# Swapping residues in a minibinder against a Clostridium head fiber protein

The target was the head fiber protein from Clostridium.

Target sequence: MLKSNESITITGESKIGDKVVVSMVASITTDGGNYPNSSNTVLDKELYAANIEACQADIAAFNTKVFEKQKQILGGTK

Starting minibinder: SLPIFDFQLNGKVDLQKAQQAAMDAIAKKPDSKNDQIQINFTFQDQDQDQDDQSQEEQIARVVETIDKAL

This is the structural model for those sequences.
Amino acid sequence: MLKSNESITITGESKIGDKVVVSMVASITTDGGNYPNSSNTVLDKELYAANIEACQADIAAFNTKVFEKQKQILGGTK
Amino acid sequence: SLPIFDFQLNGKVDLQKAQQAAMDAIAKKPDSKNDQIQINFTFQDQDQDQDDQSQEEQIARVVETIDKAL
Repeated sequence: MLKSNESITITGESKIGDKVVVSMVASITTDGGNYPNSSNTVLDKELYAANIEACQADIAAFNTKVFEKQKQILGGTK
Repeated sequence: SLPIFDFQLNGKVDLQKAQQAAMDAIAKKPDSKNDQIQINFTFQDQDQDQDDQSQEEQIARVVETIDKAL
């Protein structure tokens, strides 16, 4: 039976107007089990704090996308 | 240079909860000198007996680390 390891990087941005306020990167691999690695960078802390609800909604949506992708990569099983 | 926080968590921790707590801690520090802050989470699944900390204990350490550094 073939065993292979793959790695995918997913990126996202939370923007307020034209400014990127949070930059998000997630890394999914198949070699270590069912866990994504994550890097979030606040690029403008004052804009983040002033728009925290919108930015946090974008972060949550990004995390959902990462989990859905992880499920697809790790075999597509429910 | 921007502050970078590298957290290693075990598989008991929900990534979304850990990220939310860390991002909330950043938002509570508006007087910090740094405008840009990076938060990294890496998960360890090597050995479940290596660390018995609960999800809440690990998230509390994340928040405390950020709170004290900023």

All structures and outcomes here were computed rather than measured, by comparing predicted interfaces.

## D31E/I37L

Binder loop residue D31 had no steady target contact, while strand residue I37 paired backbones with target V42 and rested against K45. The mutant ranked level with the starting design, which remained the baseline. L37 kept those contacts and also packed against V42, and E31 only grazed target E46. Position 37 seemed to tolerate another aliphatic side chain.

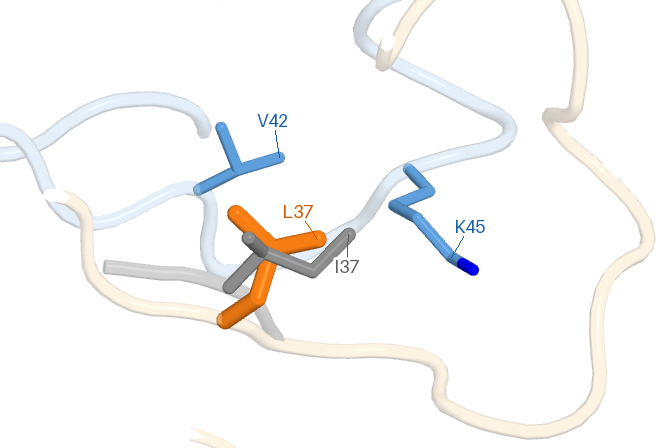
I37L beside target V42 and K45, with the old side chain in gray, the new one in orange and target residues in blue. These views use one predicted model apiece and draw its polar contacts as dashes; only those that persist from model to model count as bonds in the text.

## M23V/P30S

M23, on the binder's first helix, nestled against target V22, V42, Y48 and I59, and loop residue P30 brushed target K45. This pair ranked worse. V23 still reached V42 and Y48 but lost V22 and I59, while S30 stayed marginal. Valine was probably too short for this hydrophobic patch, though the loop swap may have contributed.

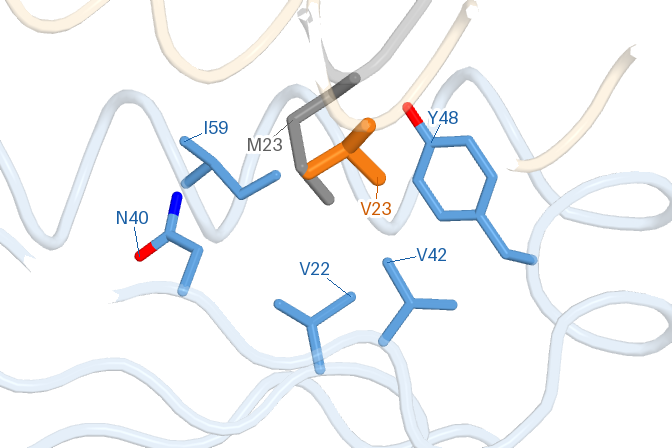
M23V among target V22, N40, V42, Y48 and I59.

## M23R/D45S

Binder M23, in that same patch, became arginine, and loop residue D45, which skimmed target G32 and Y35, became serine. The result ranked far worse. The binder could not be placed reliably, leaving no new contacts to read. Burying a charge among nonpolar side chains was the likeliest cause.

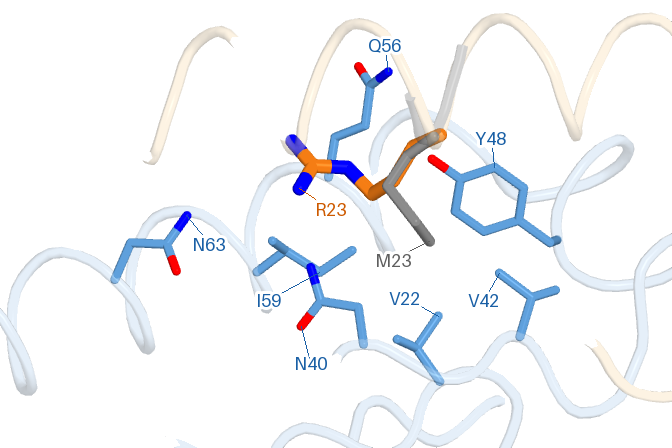
M23R with nearby target residues, including V22, V42, Y48 and I59.

## I37R/I39F

In the binder's strand, I37 and I39 formed backbone hydrogen bonds with target V42 and N40, respectively. Swapping both made the design rank worse. The backbone pairing survived, but R37 put a positive charge near target K45, and binder I26 lost its contact with V42. Repulsion was a plausible cause, as was crowding by the larger F39.

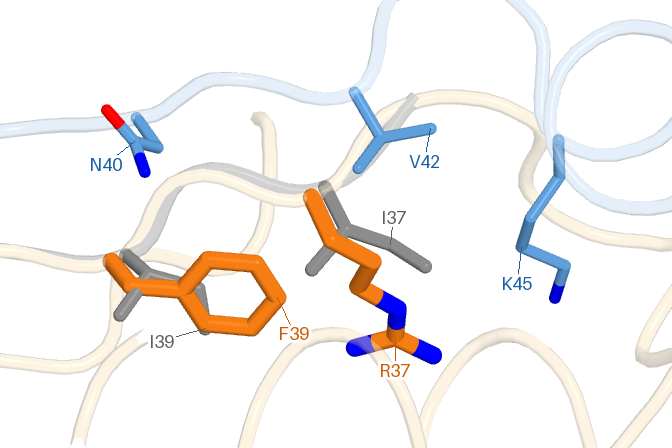
I37R and I39F alongside target N40, V42 and K45.

## Q20S/F41D

Binder helix residue Q20 hydrogen-bonded to target Q56, and strand residue F41 paired backbones with target S38. The mutant ranked far worse, with no trustworthy pose. Serine may have been too short to reach Q56, and aspartate, a poor strand former, may have disrupted the pairing.

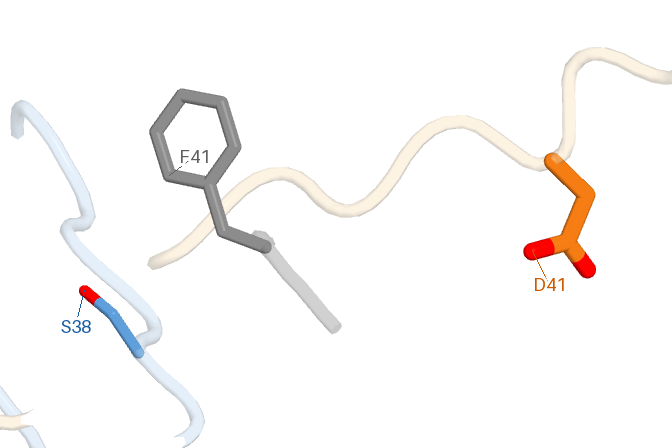
F41D near target S38, with the mutant laid onto the earlier design's pose.

## A22I/Q38E

A22 in the binder's helix made no lasting target contact, whereas strand residue Q38 lay against target T41 and hydrogen-bonded to it. These swaps ranked worse. I22 still had no steady partner, and E38 only grazed target S39, N40 and T41. Loosening the T41 contact may have mattered, or isoleucine may have crowded the binder's own fold.

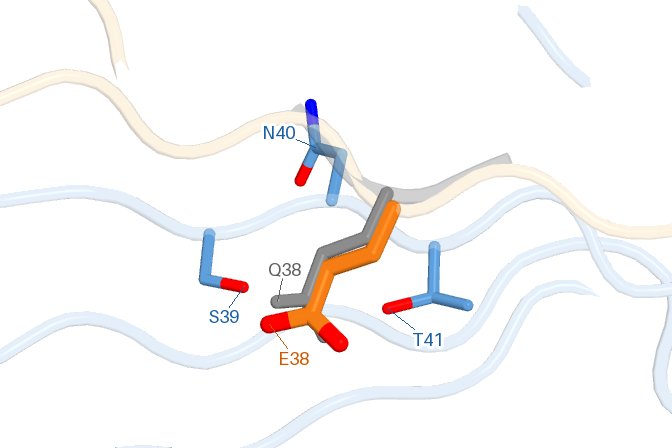
Q38E opposite target S39, N40 and T41.

## A25L/I39V

Binder helix residue A25 had no regular target partner, and I39 bonded to the backbone of target N40. The ranking hardly moved, so the baseline stood. V39 preserved the bond and L25 gained no steady contact. Valine, β-branched like isoleucine, presumably suited the strand about as well.

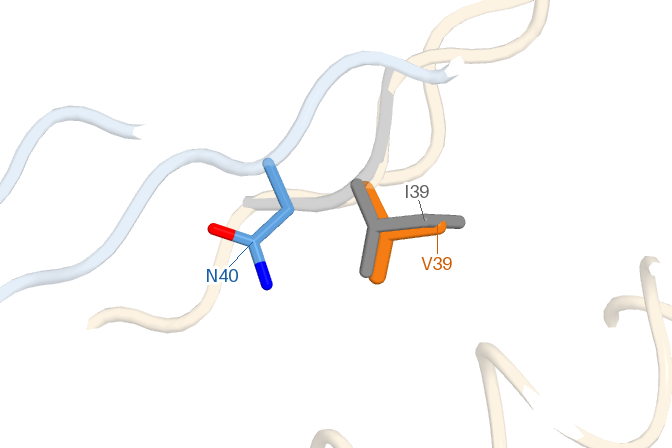
I39V next to target N40.

## Q19N/D35N

Q19 on the binder's helix hydrogen-bonded to target S38 and N63, and loop residue D35 paired backbones with target K45. This mutant ranked about the same and was not kept. N19 bonded to target N40 instead. N35 retained its pairing, touched target D44 and added hydrogen bonds to the backbone of K45 and E46. The gains and losses may have offset each other.

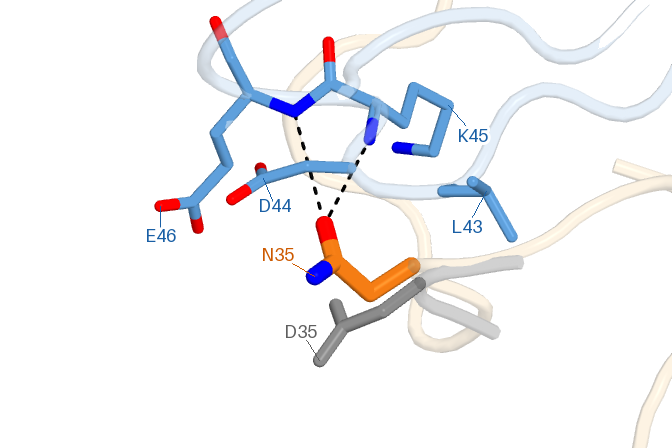
D35N beside target L43, D44, K45 and E46.

## P30K/N40S

Binder P30 lightly touched target K45, and the binder's strand residue N40 hydrogen-bonded to target S39. The ranking was essentially unchanged, and neither swap was retained. K30 stayed peripheral, while S40 kept the bond and packed against S39, suggesting that a smaller polar side chain sufficed there.

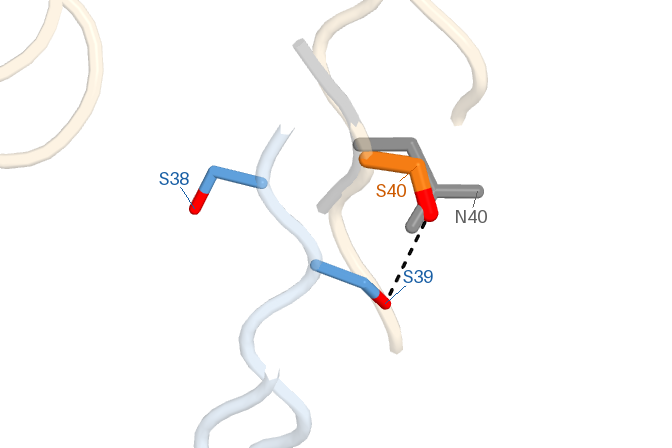
Binder swap N40S with target S38 and S39.

## P30R/I37V

Both original binder residues lay by target K45: P30 grazed it, and I37 leaned on it while pairing with target V42. The mutant ranked better and became the baseline. R30 packed against target A49, and V37 held the backbone bond to V42. Arginine's reach and valine's preference for strands could each have helped, but neither was tested alone.

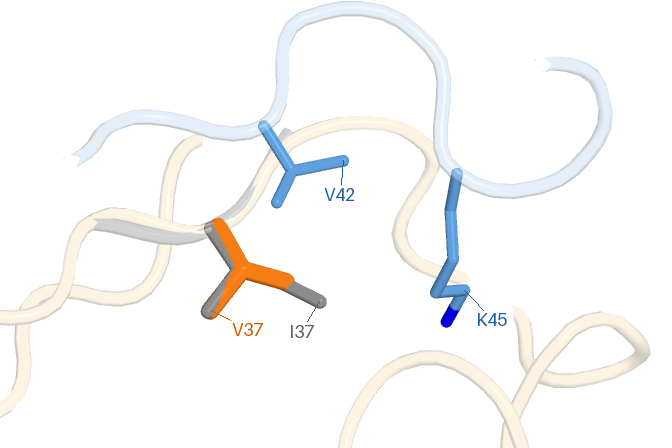
I37V against target V42 and K45.

## I26V/N34P

Binder helix residue I26 sat against target V42 and K45, and the backbone of loop residue N34 hydrogen-bonded to K45. This pair ranked better and was carried forward. V26 and P34 kept those contacts. Elsewhere, binder S32 regained a backbone bond to K45 that the previous step had lost, and binder L15 reached target F67. Proline may have stiffened the loop in a useful shape.

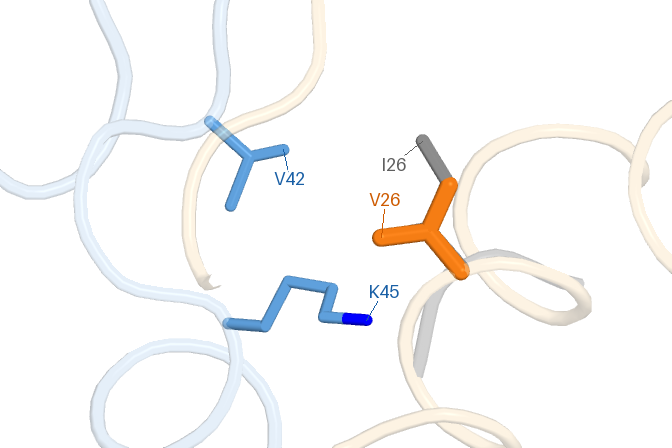
I26V facing target V42 and K45.

## Q16F/A27K

Along the binder's helix, Q16 touched target N63, and A27 fitted against target Y48 and A49. The mutant ranked worse than the baseline. Both larger side chains kept their partners, with F16 adding target F67 and K27 adding target I52, but binder L15 lost F67. Phenylalanine may have displaced its neighbor, or lysine may have fitted poorly on a largely nonpolar surface.

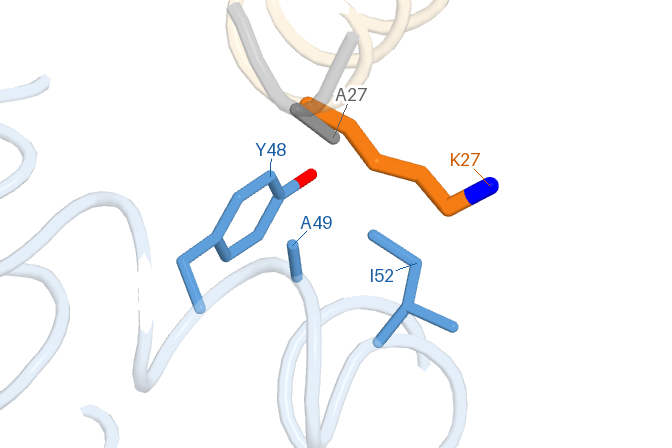
A27K near target Y48, A49 and I52.

## Q19T/Q20K

Binder Q19 still hydrogen-bonded to target S38 and N63, while Q20 by now only brushed target Q56. The swaps ranked better, giving a new baseline. T19 and K20 made only glancing contacts themselves. However, binder L15 now met target N63, and binder Q16 packed against target A60 and bonded to its backbone. A shorter residue at 19 perhaps let this part of the helix settle more favorably.

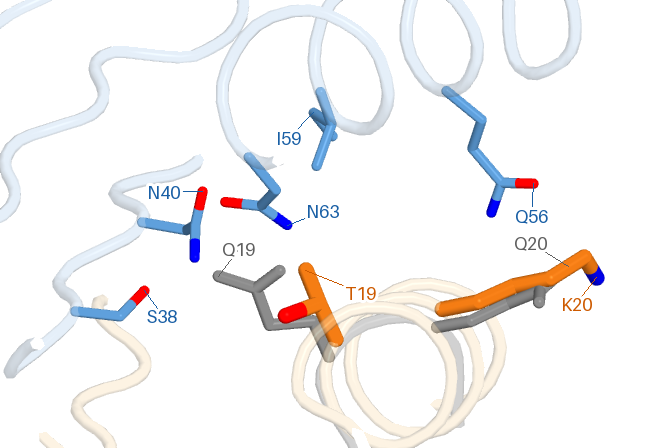
Q19T and Q20K with target S38, N40, Q56, I59 and N63.

## K20E/I39H

Binder K20 skimmed target Q56, and I39 paired with the backbone of target N40. This combination ranked far worse, and its placement was too uncertain to interpret. Polar histidine may have been a poor substitute beside the target's hydrophobic patch, although the charge reversal at 20 could also have hurt.

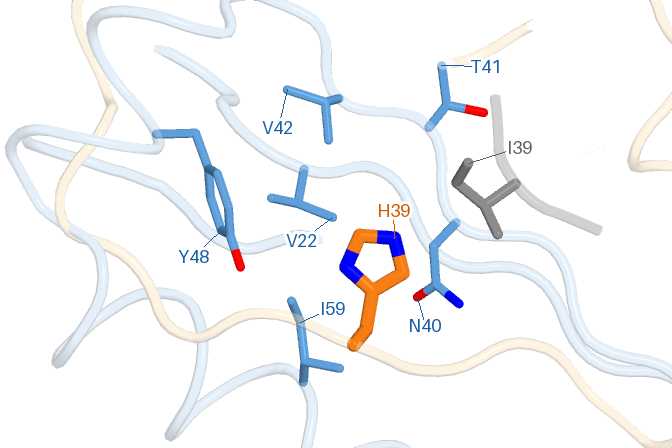
I39H laid onto the earlier design's pose, near target residues including V22, N40, V42 and Y48.

## T19Q/R30P

Binder T19 grazed target N40, I59 and N63, and R30 rested on target A49. Returning both to their starting identities ranked worse. P30 still touched A49, and Q19 recovered its bonds to target S38 and N63, but binder L15 lost N63 and binder Q16 lost target A60. That supported the idea that glutamine at 19 made its bonds at its neighbors' expense.

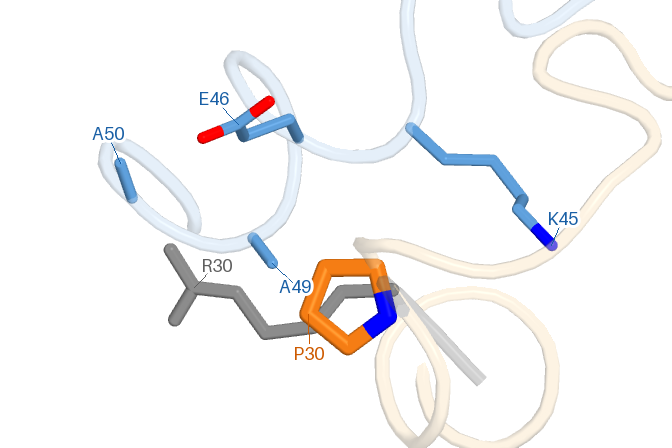
R30P by target K45, E46, A49 and A50.

## V26S/R30E

Binder V26 lay against target V42 and K45, with R30 against target A49. The mutant ranked far worse. Neither new residue held a steady target contact, binder Q16 lost its bonds to target A60 and T64, and binder M23 lost target V22. Removing a nonpolar contact and bringing an acid toward target E46 may together have shifted the helix.

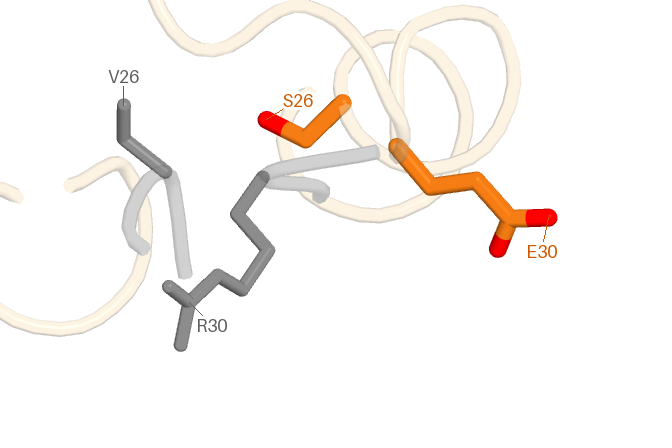
R30E and V26S, with the old binder laid onto the new pose and no target residues drawn.

## R30D/F41Q

Binder R30 contacted target A49, while F41 both paired with target S38 and packed against it. This mutant ranked worse, leaving the baseline in place. D30 still touched A49, and Q41 kept the backbone bond but lost the packing. The missing aromatic ring, an acid near target E46, or both could have been responsible.

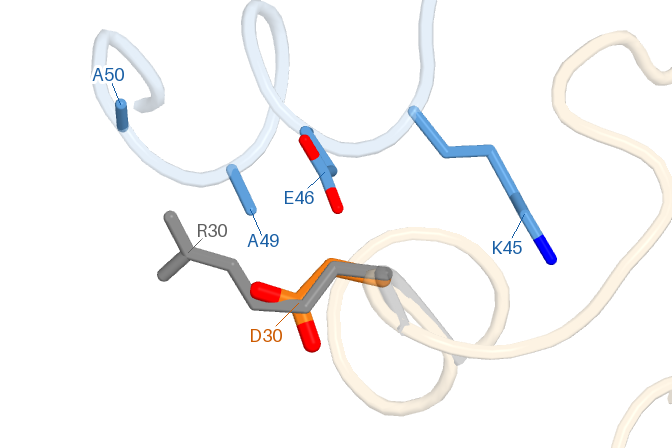
R30D by target K45, E46, A49 and A50.

## The resulting design

The best design combined P30R/I37V, I26V/N34P and Q19T/Q20K. It ranked far better than the start, and its interface was predicted with confidence.

Final sequence: SLPIFDFQLNGKVDLQKATKAAMDAVAKKRDSKPDQVQINFTFQDQDQDQDDQSQEEQIARVVETIDKAL

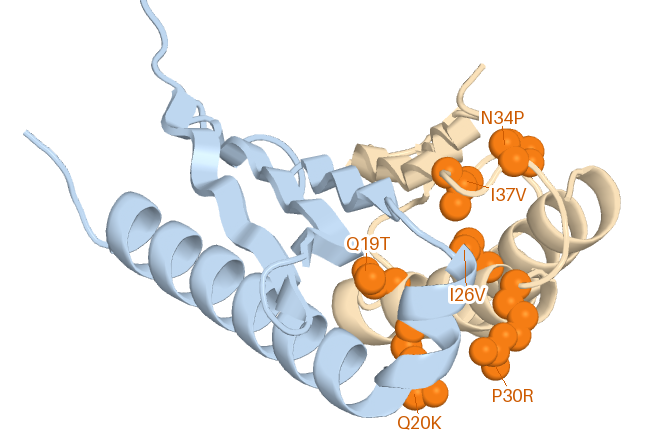
The final complex, with the target in pale blue, the binder in pale orange and side chains that differ from the start as orange spheres.

## What this target wanted from a binder

The predictions favored a binder strand whose positions 37, 39 and 41 paired backbones with target V42, N40 and S38. Aliphatic residues suited 37 and 39, and phenylalanine suited 41. Between them, neutral polar residues at 38 and 40 hydrogen-bonded to target T41 and S39.

On the binder's helix, they favored long, nonpolar methionine at 23 for the patch formed by target V22, V42, Y48 and I59, supported by compact nonpolar residues at 26 and 27. Threonine at 19 went with a Q16 that bonded to target A60, N63 and T64, while binder D24 bonded to target Q56. The preferred binder loop held target K45 through backbone hydrogen bonds and carried arginine at 30 and proline at 34.

The binder changes to avoid were a short or charged residue at 23, serine at 26, an acid at 30 or 38, arginine at 37, a ring at 39, a polar residue at 41, and added bulk at 16 and 27. Because every swap came with a partner, each of these preferences remained an inference, and extra contacts alone did not reliably earn a better ranking.